# Designing a nanobody against ribosomal protein uS10

The target is small ribosomal subunit protein uS10 from Geobacter metallireducens.

Target sequence: MPSQKIRIRLKAFDHKLLDQSVGEIVDTAKRTGARVAGPIPLPTIINKYCVLRGPHVDKKSREQFEIRTHKRLIDILDPTQQTVDALMKLDLSAGVDVEIKL

Starting nanobody, numbered sequentially along the chain: QVQLQESGGGLVQAGGSLRLSCAASGSTSGIDSYDWDRQAPGKQRELVATIFNNGGKGYADSVKGRFTISRDNAKNTVYLQMNSLKPEDTAVYYCNAYWEVDATSAEFYWGQGTQVTVSS

Backbone model:
Amino acid sequence: MPSQKIRIRLKAFDHKLLDQSVGEIVDTAKRTGARVAGPIPLPTIINKYCVLRGPHVDKKSREQFEIRTHKRLIDILDPTQQTVDALMKLDLSAGVDVEIKL
Amino acid sequence: QVQLQESGGGLVQAGGSLRLSCAASGSTSGIDSYDWDRQAPGKQRELVATIFNNGGKGYADSVKGRFTISRDNAKNTVYLQMNSLKPEDTAVYYCNAYWEVDATSAEFYWGQGTQVTVSS
């Protein structure tokens, strides 16, 4: 029978910060006796933006930018209360968005 | 609430293909994603693939390029197409569903599992 798991979703604009945060989560889970499934990469979200330059609207003066959002999925297997407490106390980089639902 | 029924497992030679199916029934409107996990004897369960409501997909590095997850919304069925199978893919494969209960909580529903055996 499958055991309990907690799913953690991470996203960030900086893939290096994202992978560092993933490592911290994995280490924290293992130190508290849980096991880890994943991490797996999820598709990068690429948003393209067109901005107008100055007070005039002019196609030739427009600029285009890309913002890439990198995503990871981590499942924590057989988490203990110590695991949950440690994850909730974990201080991750400000550039990383973390979603944990219990 | 949600019931998952897997099928399509079996014995196959290395290099072969199988397609697993996971039929979902019951109250499926709250499901955010479906996953395939697998567990070989004596090993830790691993996440193989996931598919989200928005069609986004994720794969473990060990199966990327060989396995494809997909869904048929009309049939409420999720598939795992497994190509170029290796003996290391031998495991019980579990379908599960991630149901978001509210903004702070979620649950997983599990199928019974289907055996995949890859012979050399």

All structures and all effects of sequence changes described here come from computational prediction, not from measurement.

## 1. What does D35Y+Y59V do to the starting nanobody?

Predicted affinity falls sharply, and the variant cannot be placed reliably on the target. In the starting design, D35 in CDR1 forms salt bridges with target K5 and R7, while Y59 in CDR2 grazes target I40 and P41. A bulky, neutral tyrosine may fit poorly among those charges, though either change could be responsible.

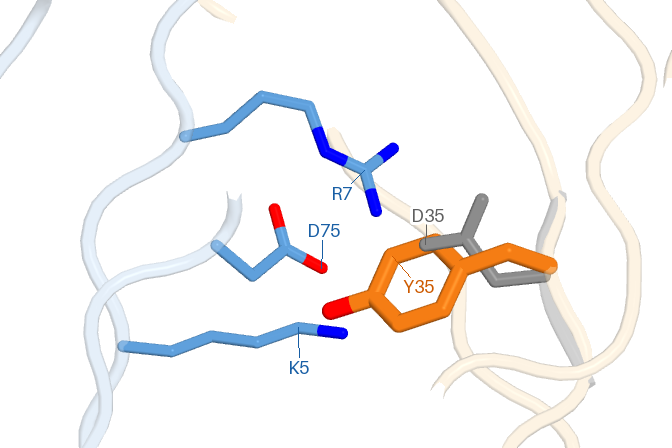
D35Y overlaid on the earlier pose near K5, R7 and D75, with the old side chain gray, the new one orange and target residues blue. Dashes in these pictures mark polar contacts in a single prediction; a bond that most other predictions lack is treated as absent in the text.

## 2. How does the starting design respond to D32Y+F52Y?

The pair is predicted to impair binding severely, leaving no dependable pose. Tyrosine cannot reproduce the salt bridge from CDR1's D32 to target R9. In CDR2, F52Y adds a hydroxyl to a ring that rests on target L42, possibly burying a polar group.

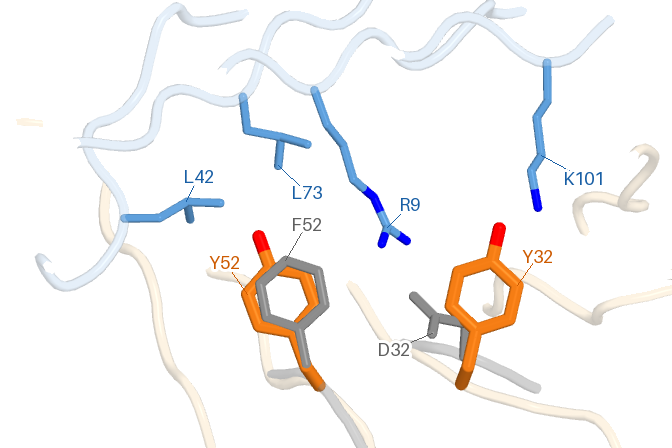
D32Y+F52Y overlaid on the earlier pose, with target R9, L42, L73 and K101.

## 3. What follows from G58D+E100L?

This variant is predicted to diminish binding greatly, and its position is uncertain. E100 in CDR3 pairs with target R9 and K101, which leucine cannot do. G58D also puts a charge where CDR2 brushes the nonpolar target residues I40, P41 and L42. Either could explain the loss.

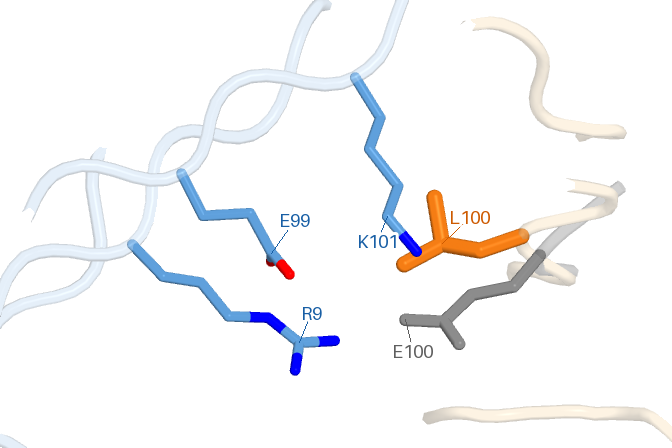
E100L overlaid on the earlier pose, with target R9, E99 and K101.

## 4. What happens with E107V+F108T in CDR3?

Predicted affinity rises. E107 has no stable partner, and its valine replacement just reaches target Q4. F108 lies against target K5 and R7, whereas threonine keeps only K5. Nanobody Y98 now also packs against K5, and nanobody D37 no longer sits close to the like charge of target D75. The smaller residue may let its neighbours settle better. Both changes are carried forward.

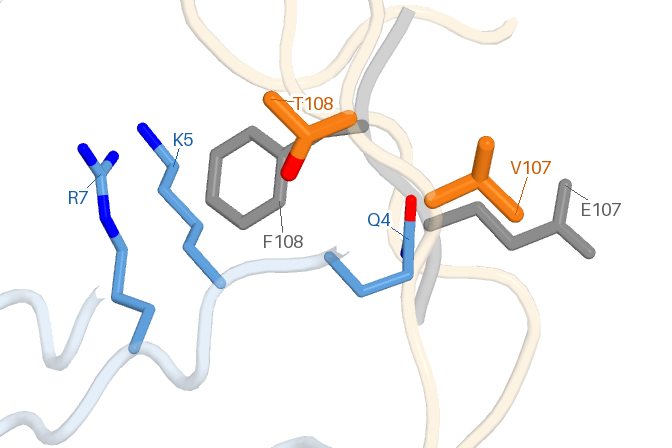
E107V+F108T beside target Q4, K5 and R7.

## 5. How does A103G+S105P+A106P compare with the best design so far?

These CDR3 changes are predicted to improve binding, and all are kept. Backbone hydrogen bonds from A103 to target K101 and from A106 to target L102 disappear. Instead, P106 rests against K101, P105 lightly touches L102 as serine did, and nanobody D32 regains its salt bridge with target R9. The prolines may stiffen the loop in a useful shape.

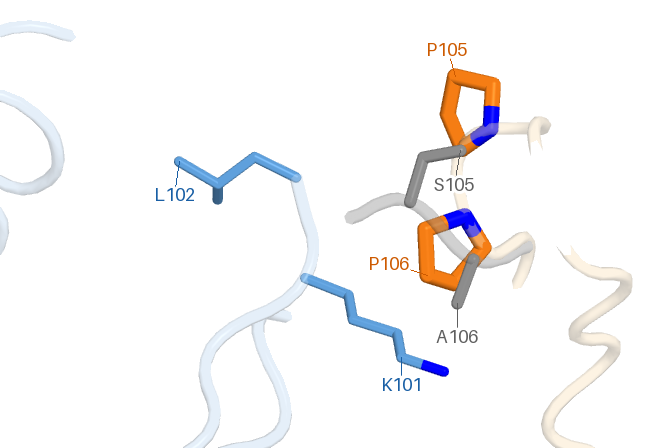
S105P+A106P beside target K101 and L102.

## 6. What is the effect of N96L+P106L?

Predicted affinity drops steeply, with no trustworthy pose. In CDR3, N96 hydrogen-bonds to target K5, a role that leucine's side chain cannot fill. P106L removes the rigid ring lying against target K101. The variant cannot tell us which matters more.

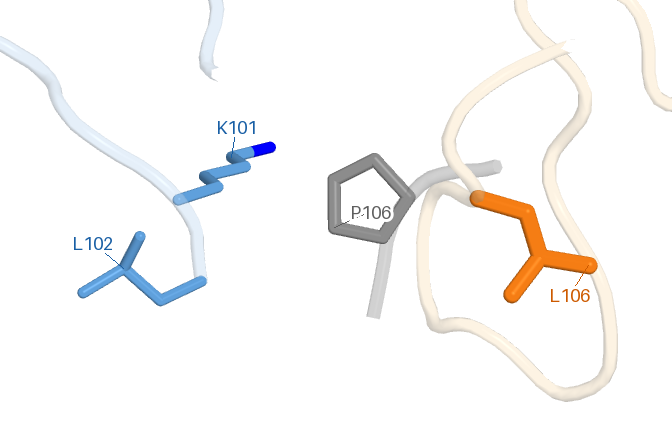
P106L overlaid on the earlier pose, with target K101 and L102.

## 7. Where does G56T+K57I in CDR2 lead?

The pair is predicted to boost binding. G56 has no steady partner, but threonine packs against target P43, which I57 only grazes, as lysine did. Framework R45 also gains contact with target P2. The added nonpolar surface against P43 is a plausible reason for the gain. This becomes the best design so far.

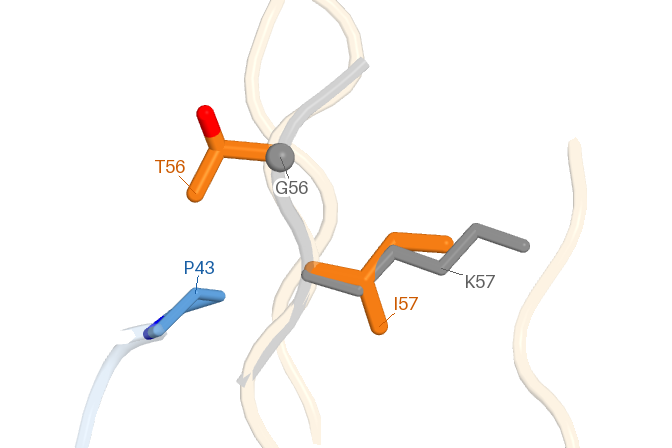
G56T+K57I beside target P43.

## 8. What comes of D32E+T50Y+P106F?

Predicted affinity falls a long way, and no reliable pose emerges. D32E keeps the charge facing target R9 but lengthens its reach. T50Y puts a large ring where CDR2 skims target R7, I40, L42 and L73, and P106F replaces the proline against target K101. Crowding is a possible cause.

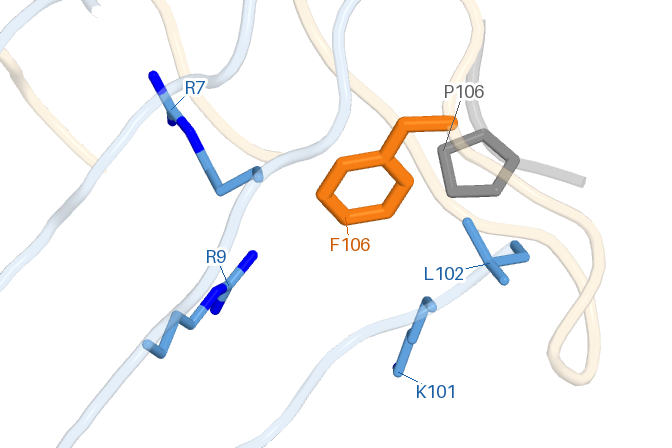
P106F overlaid on the earlier pose, with target R7, R9, K101 and L102.

## 9. How does Y59G+Y98F+T108S fare?

The variant is predicted to impair binding heavily and cannot be positioned with confidence. Each change trims something: the ring near target I40 and P41, the hydroxyl of the tyrosine against target K5 and R7, and the methyl of the threonine against K5. These deletions may together loosen the fit.

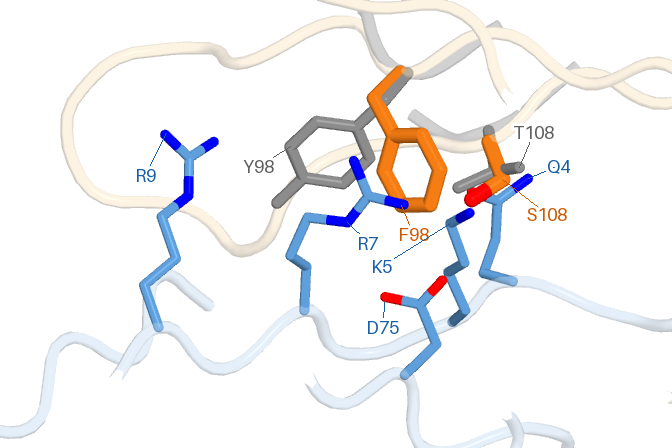
Y98F+T108S overlaid on the earlier pose, with target Q4, K5, R7, R9 and D75.

## 10. What does D35N+I57V do?

Predicted affinity is about the same, and the changes are not kept. N35 trades the salt bridges with target K5 and R7 for a hydrogen bond to R7, but also escapes the like charge of target D75. These effects may cancel, suggesting that a small polar residue suffices here. V57 grazes target P43 much as isoleucine does.

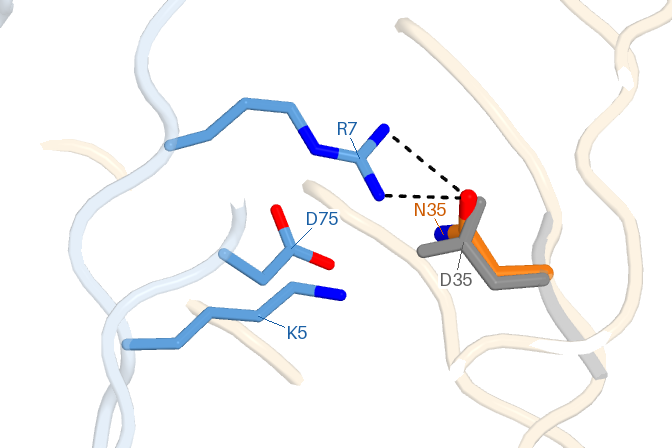
D35N beside target K5, R7 and D75.

## 11. What about P105S+V107E?

Restoring these starting residues leaves predicted affinity essentially level, so the best design so far stands. S105 still brushes target L102, while E107 loses a faint contact with target Q4. This suggests that the gains in variants 4 and 5 owe more to their other changes.

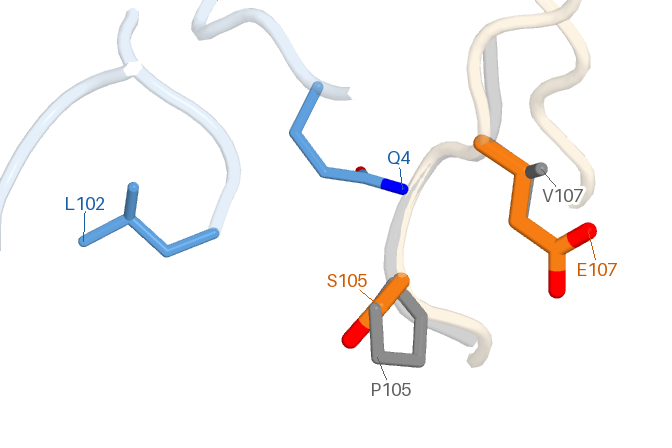
P105S+V107E beside target Q4 and L102.

## 12. How does the nanobody take I57L+G58S+Y59Q?

These CDR2 changes are predicted to diminish binding markedly. The pose shifts: L57 and Q59 have no steady partners, and S58 only grazes target I40. Framework R45, L47 and W110 lose contact with target P2, L73 and L77, respectively. The light contacts of this stretch may help orient the whole nanobody.

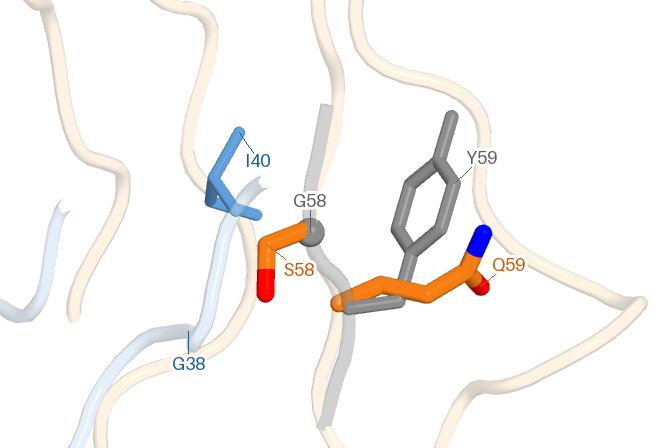
G58S+Y59Q near target G38 and I40, with the old binder overlaid on the new pose.

## 13. What results from Y59H+N96S+Y98A?

Predicted affinity falls substantially. H59 retains light contact with target I40 and P41, but S96 loses the hydrogen bond to target K5, and A98 no longer covers target K5 and R7. Nanobody E100 also loses its salt bridge with target R9. New contacts from nanobody F52 and D61 apparently cannot make up for the thinner CDR3 surface.

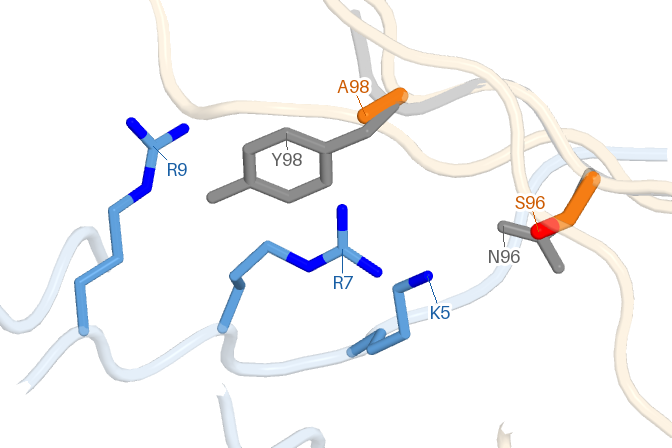
N96S+Y98A beside target K5, R7 and R9.

## 14. What happens with I31V+N53S+I57M?

Predicted affinity hardly moves, and the variant is set aside. Positions 31 in CDR1 and 53 in CDR2 have no stable target contact before or after, and M57 merely brushes target P43. Such peripheral positions seem to leave room for substitution.

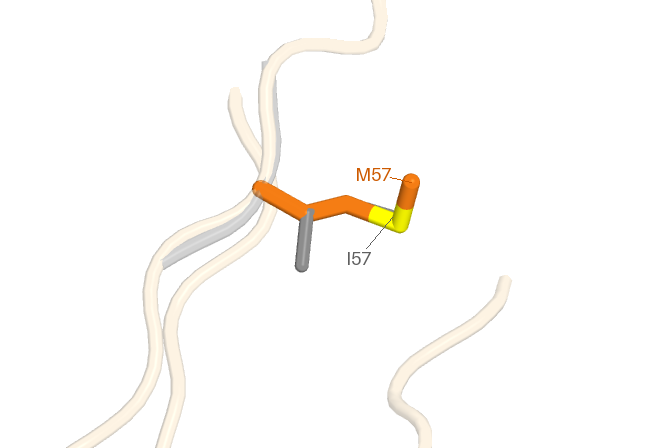
I57M, with no target residue close enough to be drawn.

## 15. What is the effect of S33E+G58A+Y59E?

The combination is predicted to impair binding badly, and the pose is uncertain. S33 in CDR1 hydrogen-bonds to target R7; glutamate offers a complementary charge but may be too long. The CDR2 changes add a methyl and a charge beside target I40 and P41, which could equally be the cause.

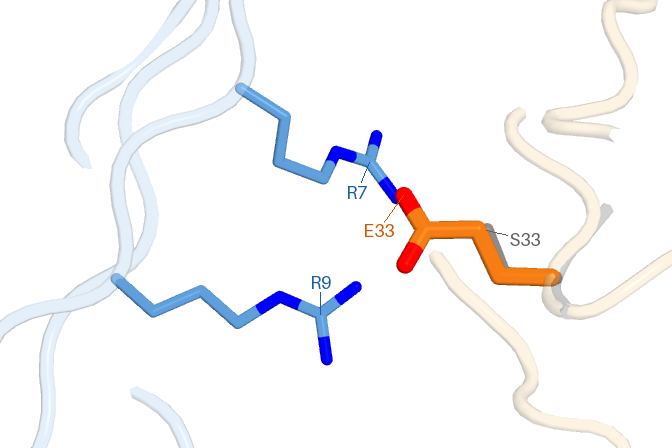
S33E overlaid on the earlier pose, with target R7 and R9.

## 16. How does S33M+D35Y+T50D fare?

Predicted affinity drops sharply, with no dependable pose. M33 and Y35 replace small polar partners of target R7 with bulky ones. D50 brings a charge near the nonpolar target residues I40, L42 and L73. None of these effects is isolated.

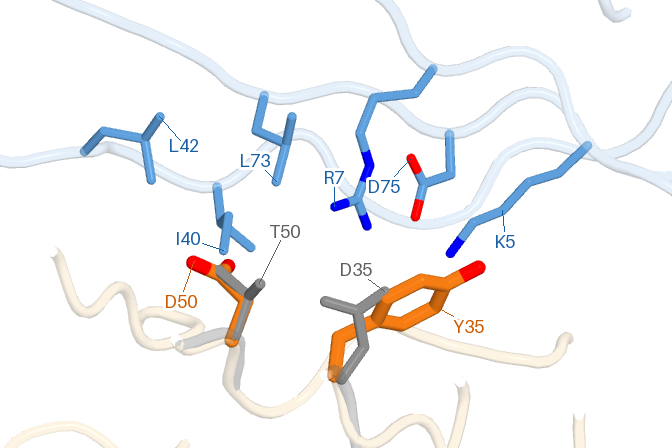
D35Y+T50D overlaid on the earlier pose, with target K5, R7, I40, L42, L73 and D75.

## What the predictions favor

Variant 7 is the best overall, carrying G56T+K57I+A103G+S105P+A106P+E107V+F108T. Its modelled interface is confident, and its predicted affinity is far above that of the starting design.

Final sequence: QVQLQESGGGLVQAGGSLRLSCAASGSTSGIDSYDWDRQAPGKQRELVATIFNNGTIGYADSVKGRFTISRDNAKNTVYLQMNSLKPEDTAVYYCNAYWEVDGTPPVTYWGQGTQVTVSS

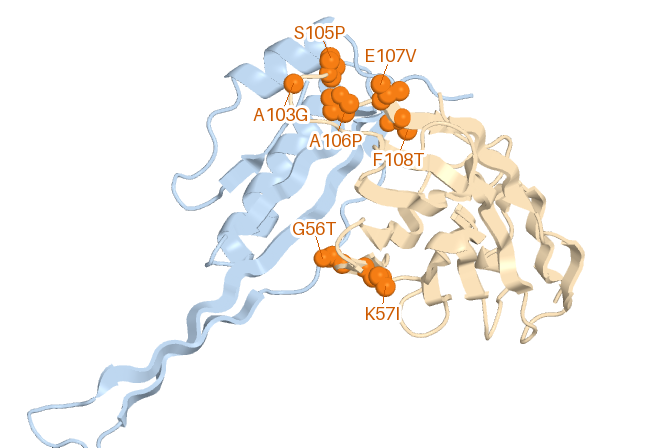
The final complex, with the target pale blue, the nanobody pale orange and the side chains that differ from the start as orange spheres.

The predictions favor acidic and polar partners for the target's basic residues K5, R7, R9 and K101. On the nanobody, D32 and E100 supply charge, S33 and N96 supply hydrogen bonds, and position 35 accepts aspartate or asparagine. Y98, P106 and a compact T108 pack against the same basic side chains.

The target's nonpolar surface favors close packing: nanobody L47 against A37, I40 and L73, F52 against L42, T56 against P43, and R45 and W110 against P2 and L77. Nanobody positions 31, 53, 57, 105 and 107 appear more forgiving.

The predictions argue against bulky replacements at nanobody positions 33, 35, 50 and 106, stripping polar groups from the partners of the basic patch, and replacing G58 or Y59. These cautions all come from combined changes, so the cost of each alone remains uncertain.